Researcher: How does a binder hold a greasy helix and a polar patch of loops and strands at once? That is the problem posed by this site on a Kazal-like domain-containing protein from Alteromonadaceae.

The target sequence is: MIKHVVIAFFTLLLMACSQASEPLLKADGVCEEPRPEICTMQYDPVCGEVNGELKEYGNACSACGDPELMSYQEGTCPE

The starting minibinder, 87 residues long, is: GRRERRREIRRQLRERRRQLRQMRRRRMIMARALEMMIRHMIEHGGGSHEDIEDLMALRLMHRIAHIVYDALIRQLQRQIRTLRRML

Predicted starting complex, target first:
Amino acid sequence: MIKHVVIAFFTLLLMACSQASEPLLKADGVCEEPRPEICTMQYDPVCGEVNGELKEYGNACSACGDPELMSYQEGTCPE
Amino acid sequence: GRRERRREIRRQLRERRRQLRQMRRRRMIMARALEMMIRHMIEHGGGSHEDIEDLMALRLMHRIAHIVYDALIRQLQRQIRTLRRML
């Protein structure tokens, strides 16, 4: 019985996570593994969403250096 | 234009608020179910090692459920604040 309860519990948690809110931004690019460690200083701004908040980065390479960022939109953040 | 952008933001706000209500309801249902199982184990369990392990597992699951749902709820709340600022 406990095994079935554990399976049901994790299944419901996974379903809750998969139904989490959609991103605030349309993705223009996706950060792939392995993440960049060294980036140029070229200014070509992108906007990312981290934990429900918008964060601006100087370029896509720098943005994808943030392990919490999954995708970005070209240009500065709205507003 | 500007009117269309604001209309889209309001649509997203309605969707996020719906999701927040649903996530809070799911947290409540899951927590109550686990609390009932824990209570039942305390009242009717035999005290064997297996019973104690099952009780500890249920308590851990109760803690995990709150951690996960609270994080999802906080993220939705932050998205709602961000969307409101964009209006």

Modeller: It divides the work along two helices. Binder M30, L34, M61, I64 and A65 surround F9 on the target's helix, while binder R78, Q79 and T82 hydrogen-bond to the backbone of the target's loops. All structures and effects on binding here are predictions rather than measurements, and may be mistaken.

Researcher: Take residues as the binder's unless we say target. What does L58->V do?

Modeller: Predicted binding is about the same, so the start remains the working design. L58, in the second helix, rests against target I2, which the shorter valine only grazes. That contact appears to matter little.

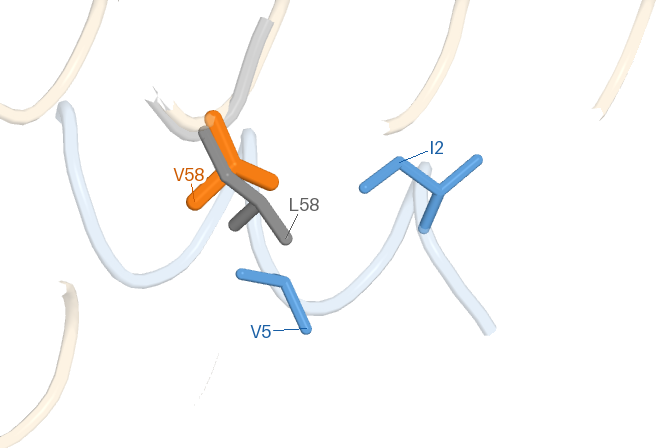
L58->V near target I2 and V5, with the old side chain gray, the new one orange and target residues blue. Here and below, any dashes link polar atoms that lie close in one sampled model; the text follows the consensus of the predictions, so the two can differ.

Researcher: What about Q19->T, in the first helix?

Modeller: It is predicted to bind better and becomes the working design. Glutamine brushes target S21, and threonine just as lightly meets target Q19 and A20. The benefit may be indirect, since nearby M23 now settles against target A16 and A20.

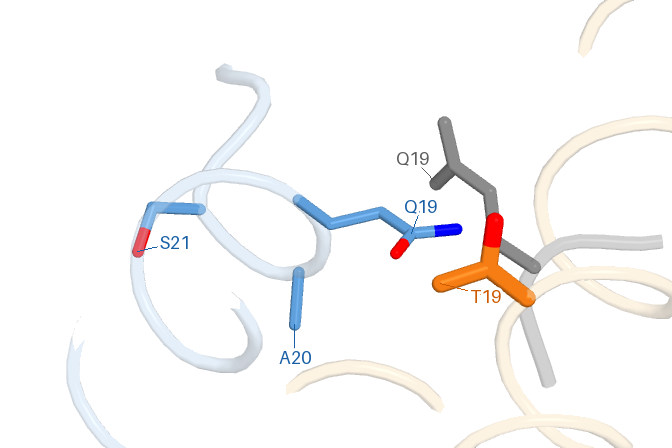
Q19->T beside target Q19, A20 and S21.

Researcher: And R16->K + T19->M?

Modeller: This pair is predicted to bind better again, and both are kept. Methionine's longer, flexible chain lies against target Q19 and A20. The hydrogen bond from position 16 moves from the backbone of target P23 to that of target E22, and Q12 gains one to the backbone of target L24. Either substitution could be responsible.

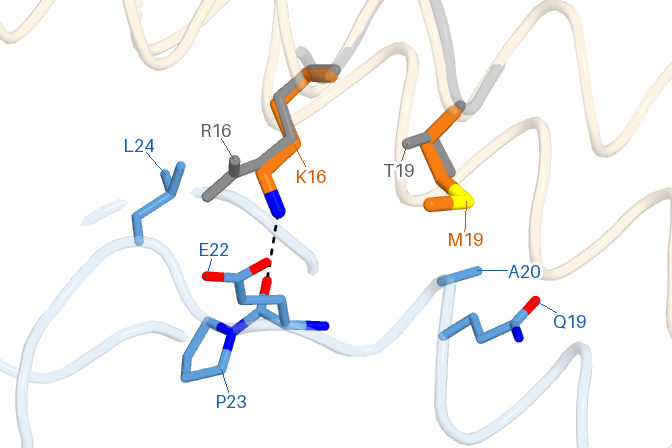
R16->K + T19->M with target Q19, A20, E22, P23 and L24.

Researcher: How does R26->A + M30->R + Q75->M fare?

Modeller: It is predicted to bind far worse. No reliable bound arrangement emerges, so only the old contacts offer clues. Alanine cannot reproduce R26's hydrogen bond to target Q19, and arginine would put a charge where M30 covers target F9 and L12. Q75 only skims target N51 and G52.

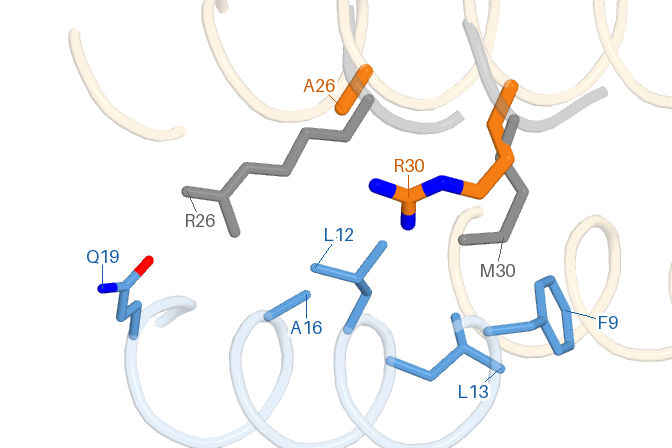
R26->A + M30->R with target F9, L12, L13, A16 and Q19.

Researcher: What happens with M30->Y + Y69->F?

Modeller: Much worse binding is predicted. Position 30 keeps target L12 but loses target F9, while position 69, on the second helix, keeps target A16 but loses target L13. A rigid ring may fit less well than methionine, though the missing hydroxyl at 69 could also contribute.

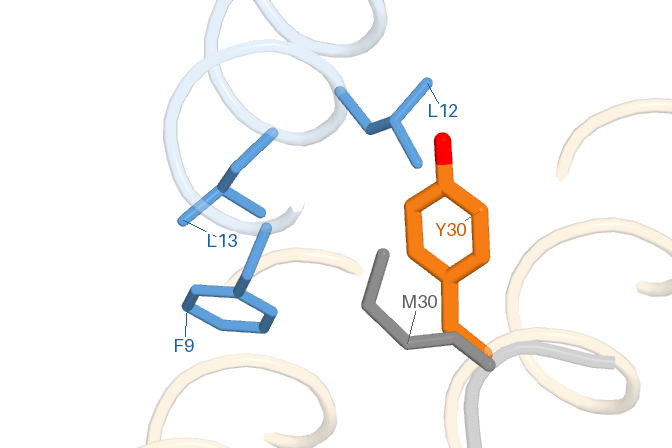
M30->Y beside target F9, L12 and L13.

Researcher: And M23->L + M61->I + R78->Q?

Modeller: That design is predicted to bind worse. Leucine at 23 loses target A20 and hardly reaches target A16, whereas isoleucine at 61 still meets target V6 and F9. Glutamine at 78 trades the backbone hydrogen bond at target N51 for a bond to target E53. The losses at 23 and 78 are both plausible causes.

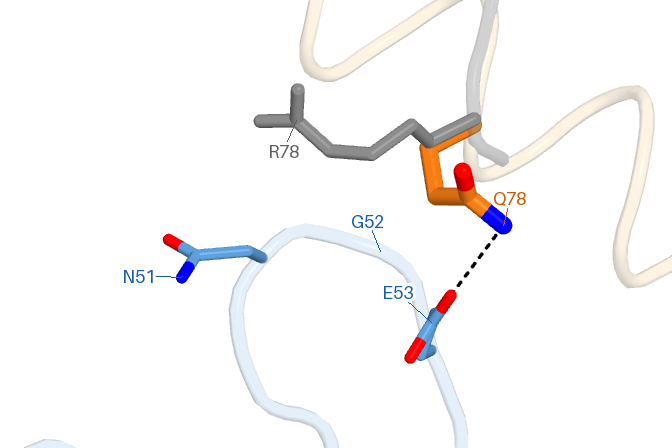
R78->Q near target N51, G52 and E53.

Researcher: What comes of R26->Y + D54->Y + V68->L?

Modeller: The prediction is far worse binding. Position 26 still hydrogen-bonds to target Q19, 68 still touches target L13, and 54 shifts from target I2 to V5, which explains little. However, M19 and M23 both lose target A20, and Q12 loses its backbone bond, so the bulkier residues may displace the first helix.

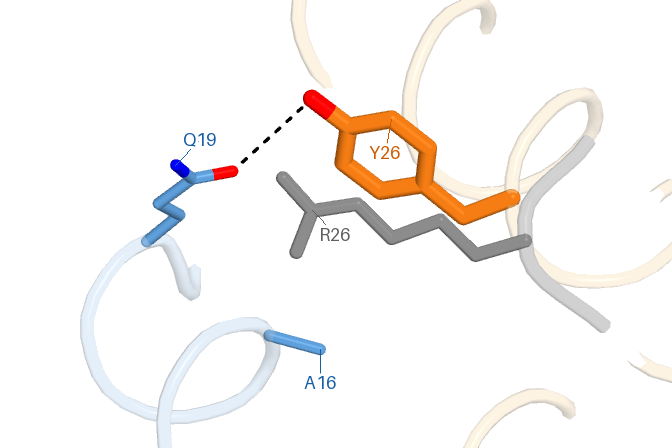
R26->Y with target A16 and Q19.

Researcher: How about L34->E + R78->T?

Modeller: It is predicted to bind worse. L34 lies against target F9, a nonpolar ring that the charged glutamate scarcely reaches. Threonine at 78 touches target G52 and E53 but lacks the bond to target N51. New contacts elsewhere, including A33 against target F9, apparently fail to compensate.

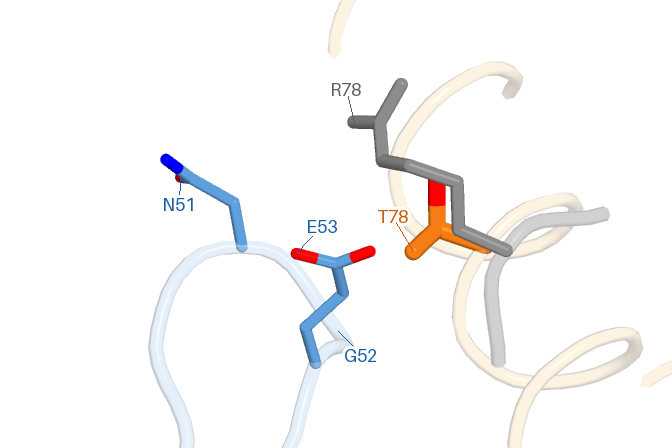
R78->T near target N51, G52 and E53.

Researcher: What does A57->L + Q75->H + M86->I do?

Modeller: Better binding is predicted, and all three second-helix substitutions join the working design. Leucine reaches target V6, where alanine has no lasting contact. Histidine sits against target N51 more fully than glutamine, and isoleucine keeps methionine's contacts with target P78 and E79. Closer packing may explain the gain, but this design cannot apportion it.

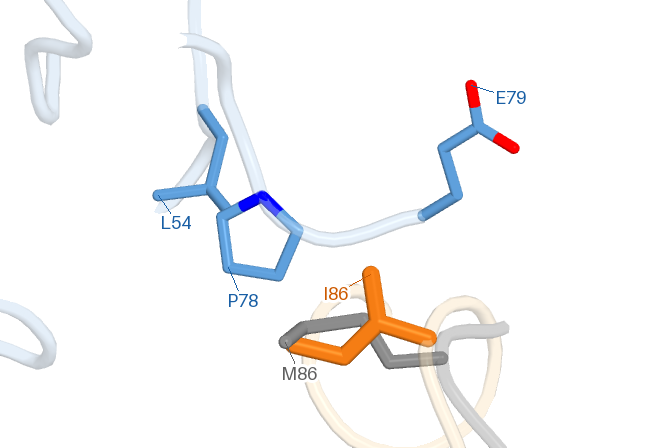
M86->I with target L54, P78 and E79.

Researcher: And Q22->T + I64->F?

Modeller: Predicted binding is essentially unchanged, so neither is kept. Threonine gives up a faint contact with target Q19. Phenylalanine extends position 64's reach from target F9 to target F10 and L13 as well. Covering more hydrophobic surface brings no evident advantage in this pair.

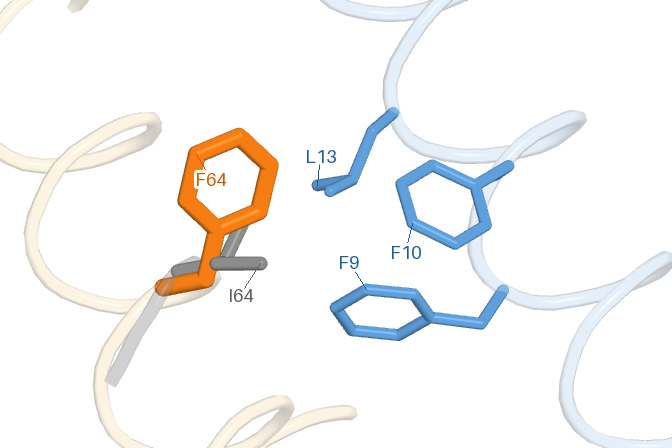
I64->F beside target F9, F10 and L13.

Researcher: What about Q22->H + Y69->V?

Modeller: This one is predicted to bind far worse. Histidine finds no stable partner, and valine retains only a trace of tyrosine's coverage, grazing target L13 and losing target A16. R26's hydrogen bond disappears too. Since the previous design tolerates losing Q22's contact, shrinking Y69 is the likelier cause.

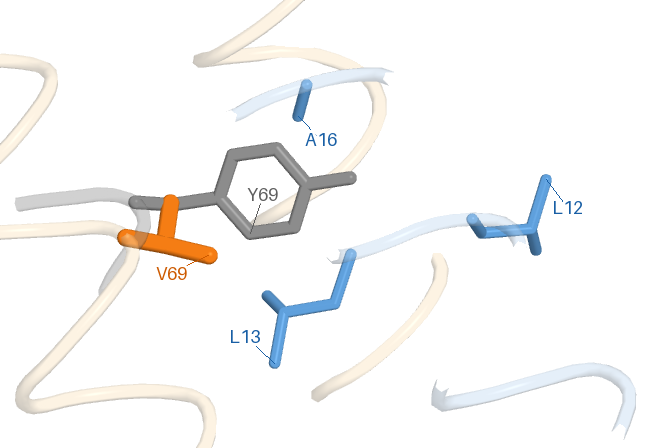
Y69->V with target L12, L13 and A16.

Researcher: How does R26->M + L83->R turn out?

Modeller: Binding is predicted to be much worse. Arginine at 83 keeps the contact with target L24, adding a salt bridge to target E49 and a bond to the backbone of target E22. But methionine at 26 lets go of target Q19, and Q12 and K16 lose their original backbone bonds. The new polar contacts may not repay those losses.

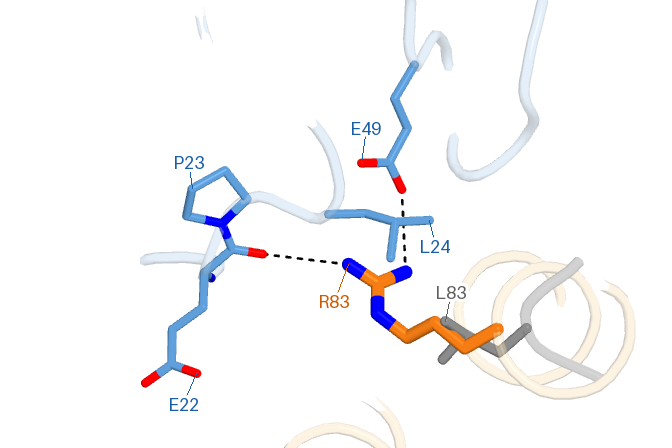
L83->R among target E22, P23, L24 and E49.

Researcher: And M30->F + T82->R?

Modeller: It is predicted to bind far worse, with no trustworthy placement on the target. In the working design, M30 spans target F9, L12 and L13, while T82 nestles against target L24 and L54 and bonds to the backbone of target G52. Either spot might be too tight for its larger replacement.

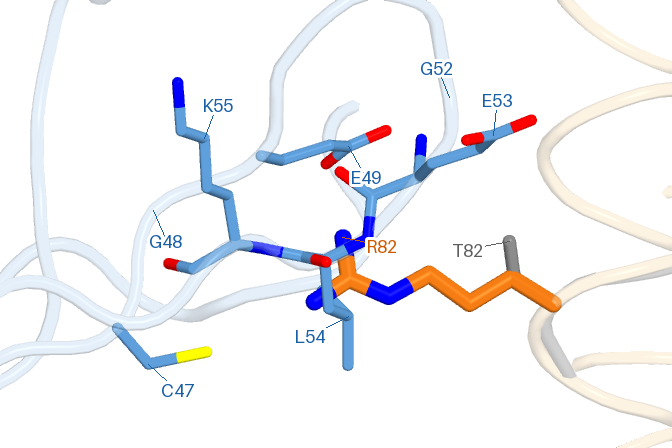
T82->R, overlaid on the working design's pose, near target E49, G52, E53 and L54.

Researcher: What does R78->P do alone?

Modeller: Worse binding is predicted. Proline still touches target G52 but cannot donate the hydrogen bond to target N51's backbone, and H75 loses that residue too. Glutamine and threonine also forfeit this bond, suggesting that it matters, although proline may additionally distort the helix.

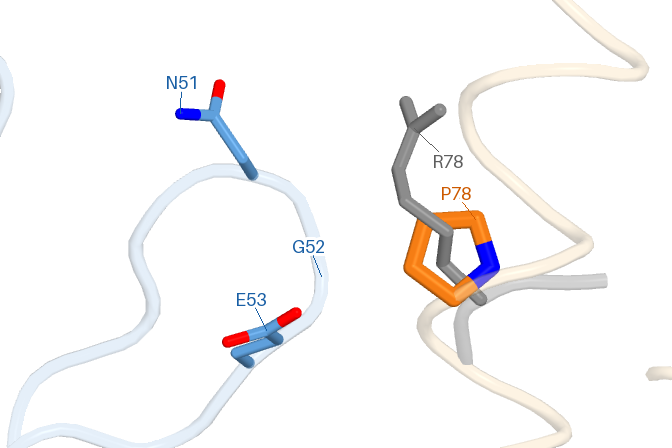
R78->P near target N51, G52 and E53.

Researcher: And L57->R?

Modeller: It is predicted to bind about equally well, and leucine stays. Arginine abandons the contact with target V6 at no apparent cost. This hints that the earlier gain owes more to H75, I86 or both than to L57.

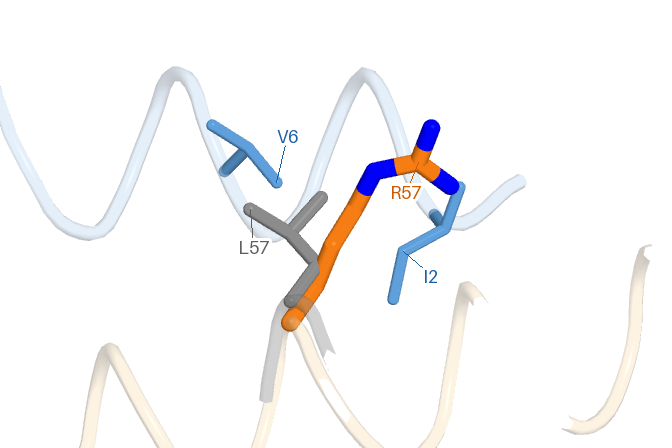
L57->R with target I2 and V6.

Researcher: What follows from A65->G + Y69->F + I86->M?

Modeller: The combination is predicted to bind worse. Glycine removes the methyl group resting on target F9 and generally loosens helices. Phenylalanine keeps target L13 and A16 and adds target L12, while methionine keeps target P78 but exchanges target E79 for L54. Glycine is a reasonable suspect, though its effect is not isolated.

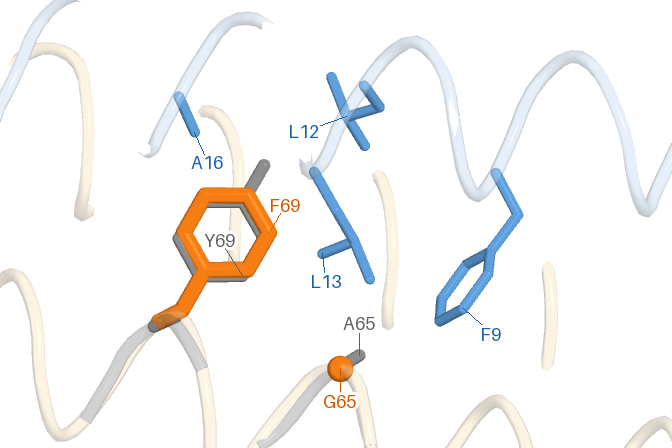
A65->G + Y69->F with target F9, L12, L13 and A16.

Researcher: How about M30->A + L72->V + R78->W?

Modeller: Far worse binding is predicted, and the modelled complex is too uncertain to read. Presumably the smaller residues leave gaps where M30 covers target F9, L12 and L13 and where L72 covers target A16, C17 and A20. Tryptophan may also sacrifice the bond to target N51.

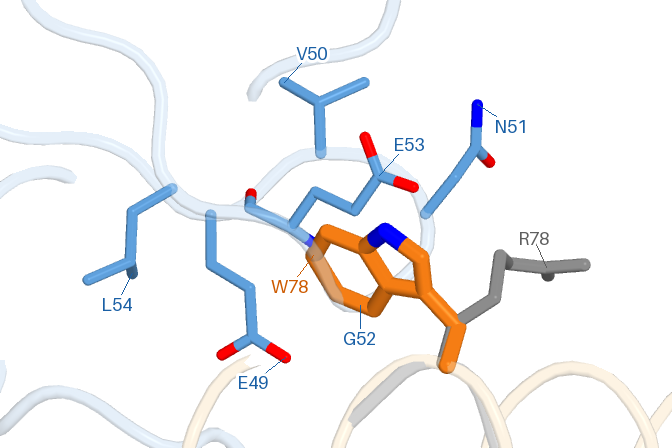
R78->W, overlaid on the working design's pose, near target N51, G52 and E53.

Researcher: What does R85->N change?

Modeller: Predicted binding hardly moves, and the working design stands. Both side chains only brush target E79, so arginine's charge seems to contribute little at this edge of the interface.

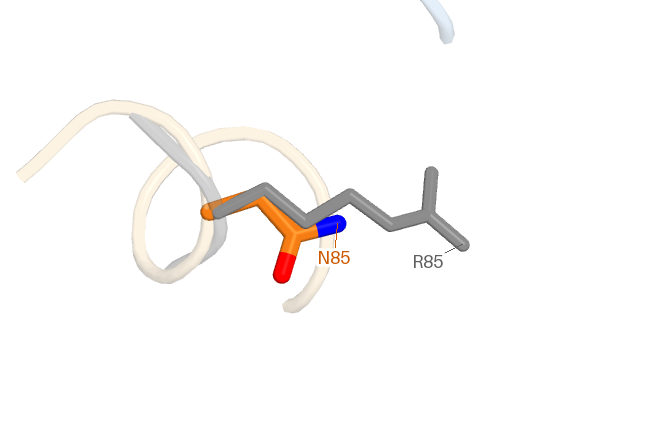
R85->N, with no target residue close enough to be drawn.

Researcher: And I64->T?

Modeller: It is predicted to bind much the same, so isoleucine remains. Threonine, similarly branched, preserves the contact with target F9. Together with the phenylalanine design, this suggests a tolerant position.

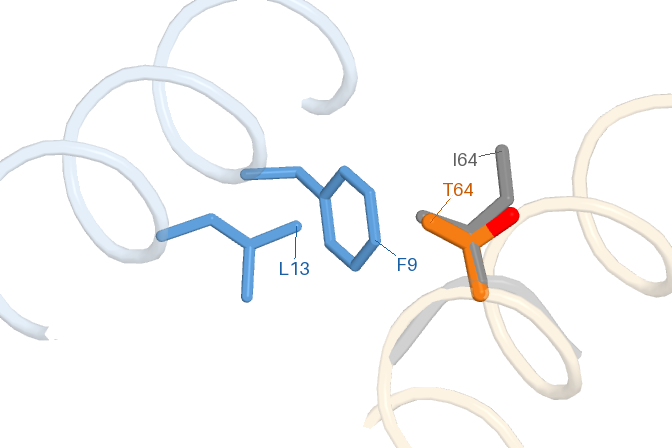
I64->T beside target F9 and L13.

Researcher: Which design is best overall?

Modeller: The one carrying R16->K + Q19->M + A57->L + Q75->H + M86->I. It is predicted to bind far better than the start, and its interface is modelled with confidence.

Its sequence is: GRRERRREIRRQLREKRRMLRQMRRRRMIMARALEMMIRHMIEHGGGSHEDIEDLMLLRLMHRIAHIVYDALIRHLQRQIRTLRRIL

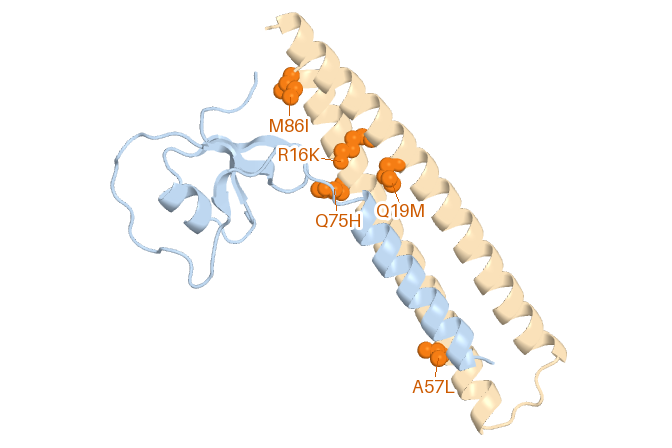
The whole final complex, with the target pale blue, the binder pale orange and side chains that differ from the start as orange spheres.

Researcher: So what does this target want from a binder?

Modeller: The predictions favor well-fitted hydrophobic cover along the target's helix: flexible M30, with L34 and A65, around target F9; a large ring at 69 over target L13 and A16; and M19, M23 and L72 around target A20. Toward the polar region, they favor keeping R26's hydrogen bond to target Q19 and the bonds from Q12, K16, R78, Q79 and T82 to the target's backbone, with H75 and I86 packing alongside.

They disfavor proline at 78, and designs that replace M30 or R26, shrink Y69, or introduce charge at 34, 82 or 83. Most of that evidence comes from combined substitutions, so individual blame is uncertain. Positions 57, 58, 64 and 85 tolerate the changes seen here, and extra contacts appear to be a poor trade when they cost the established ones.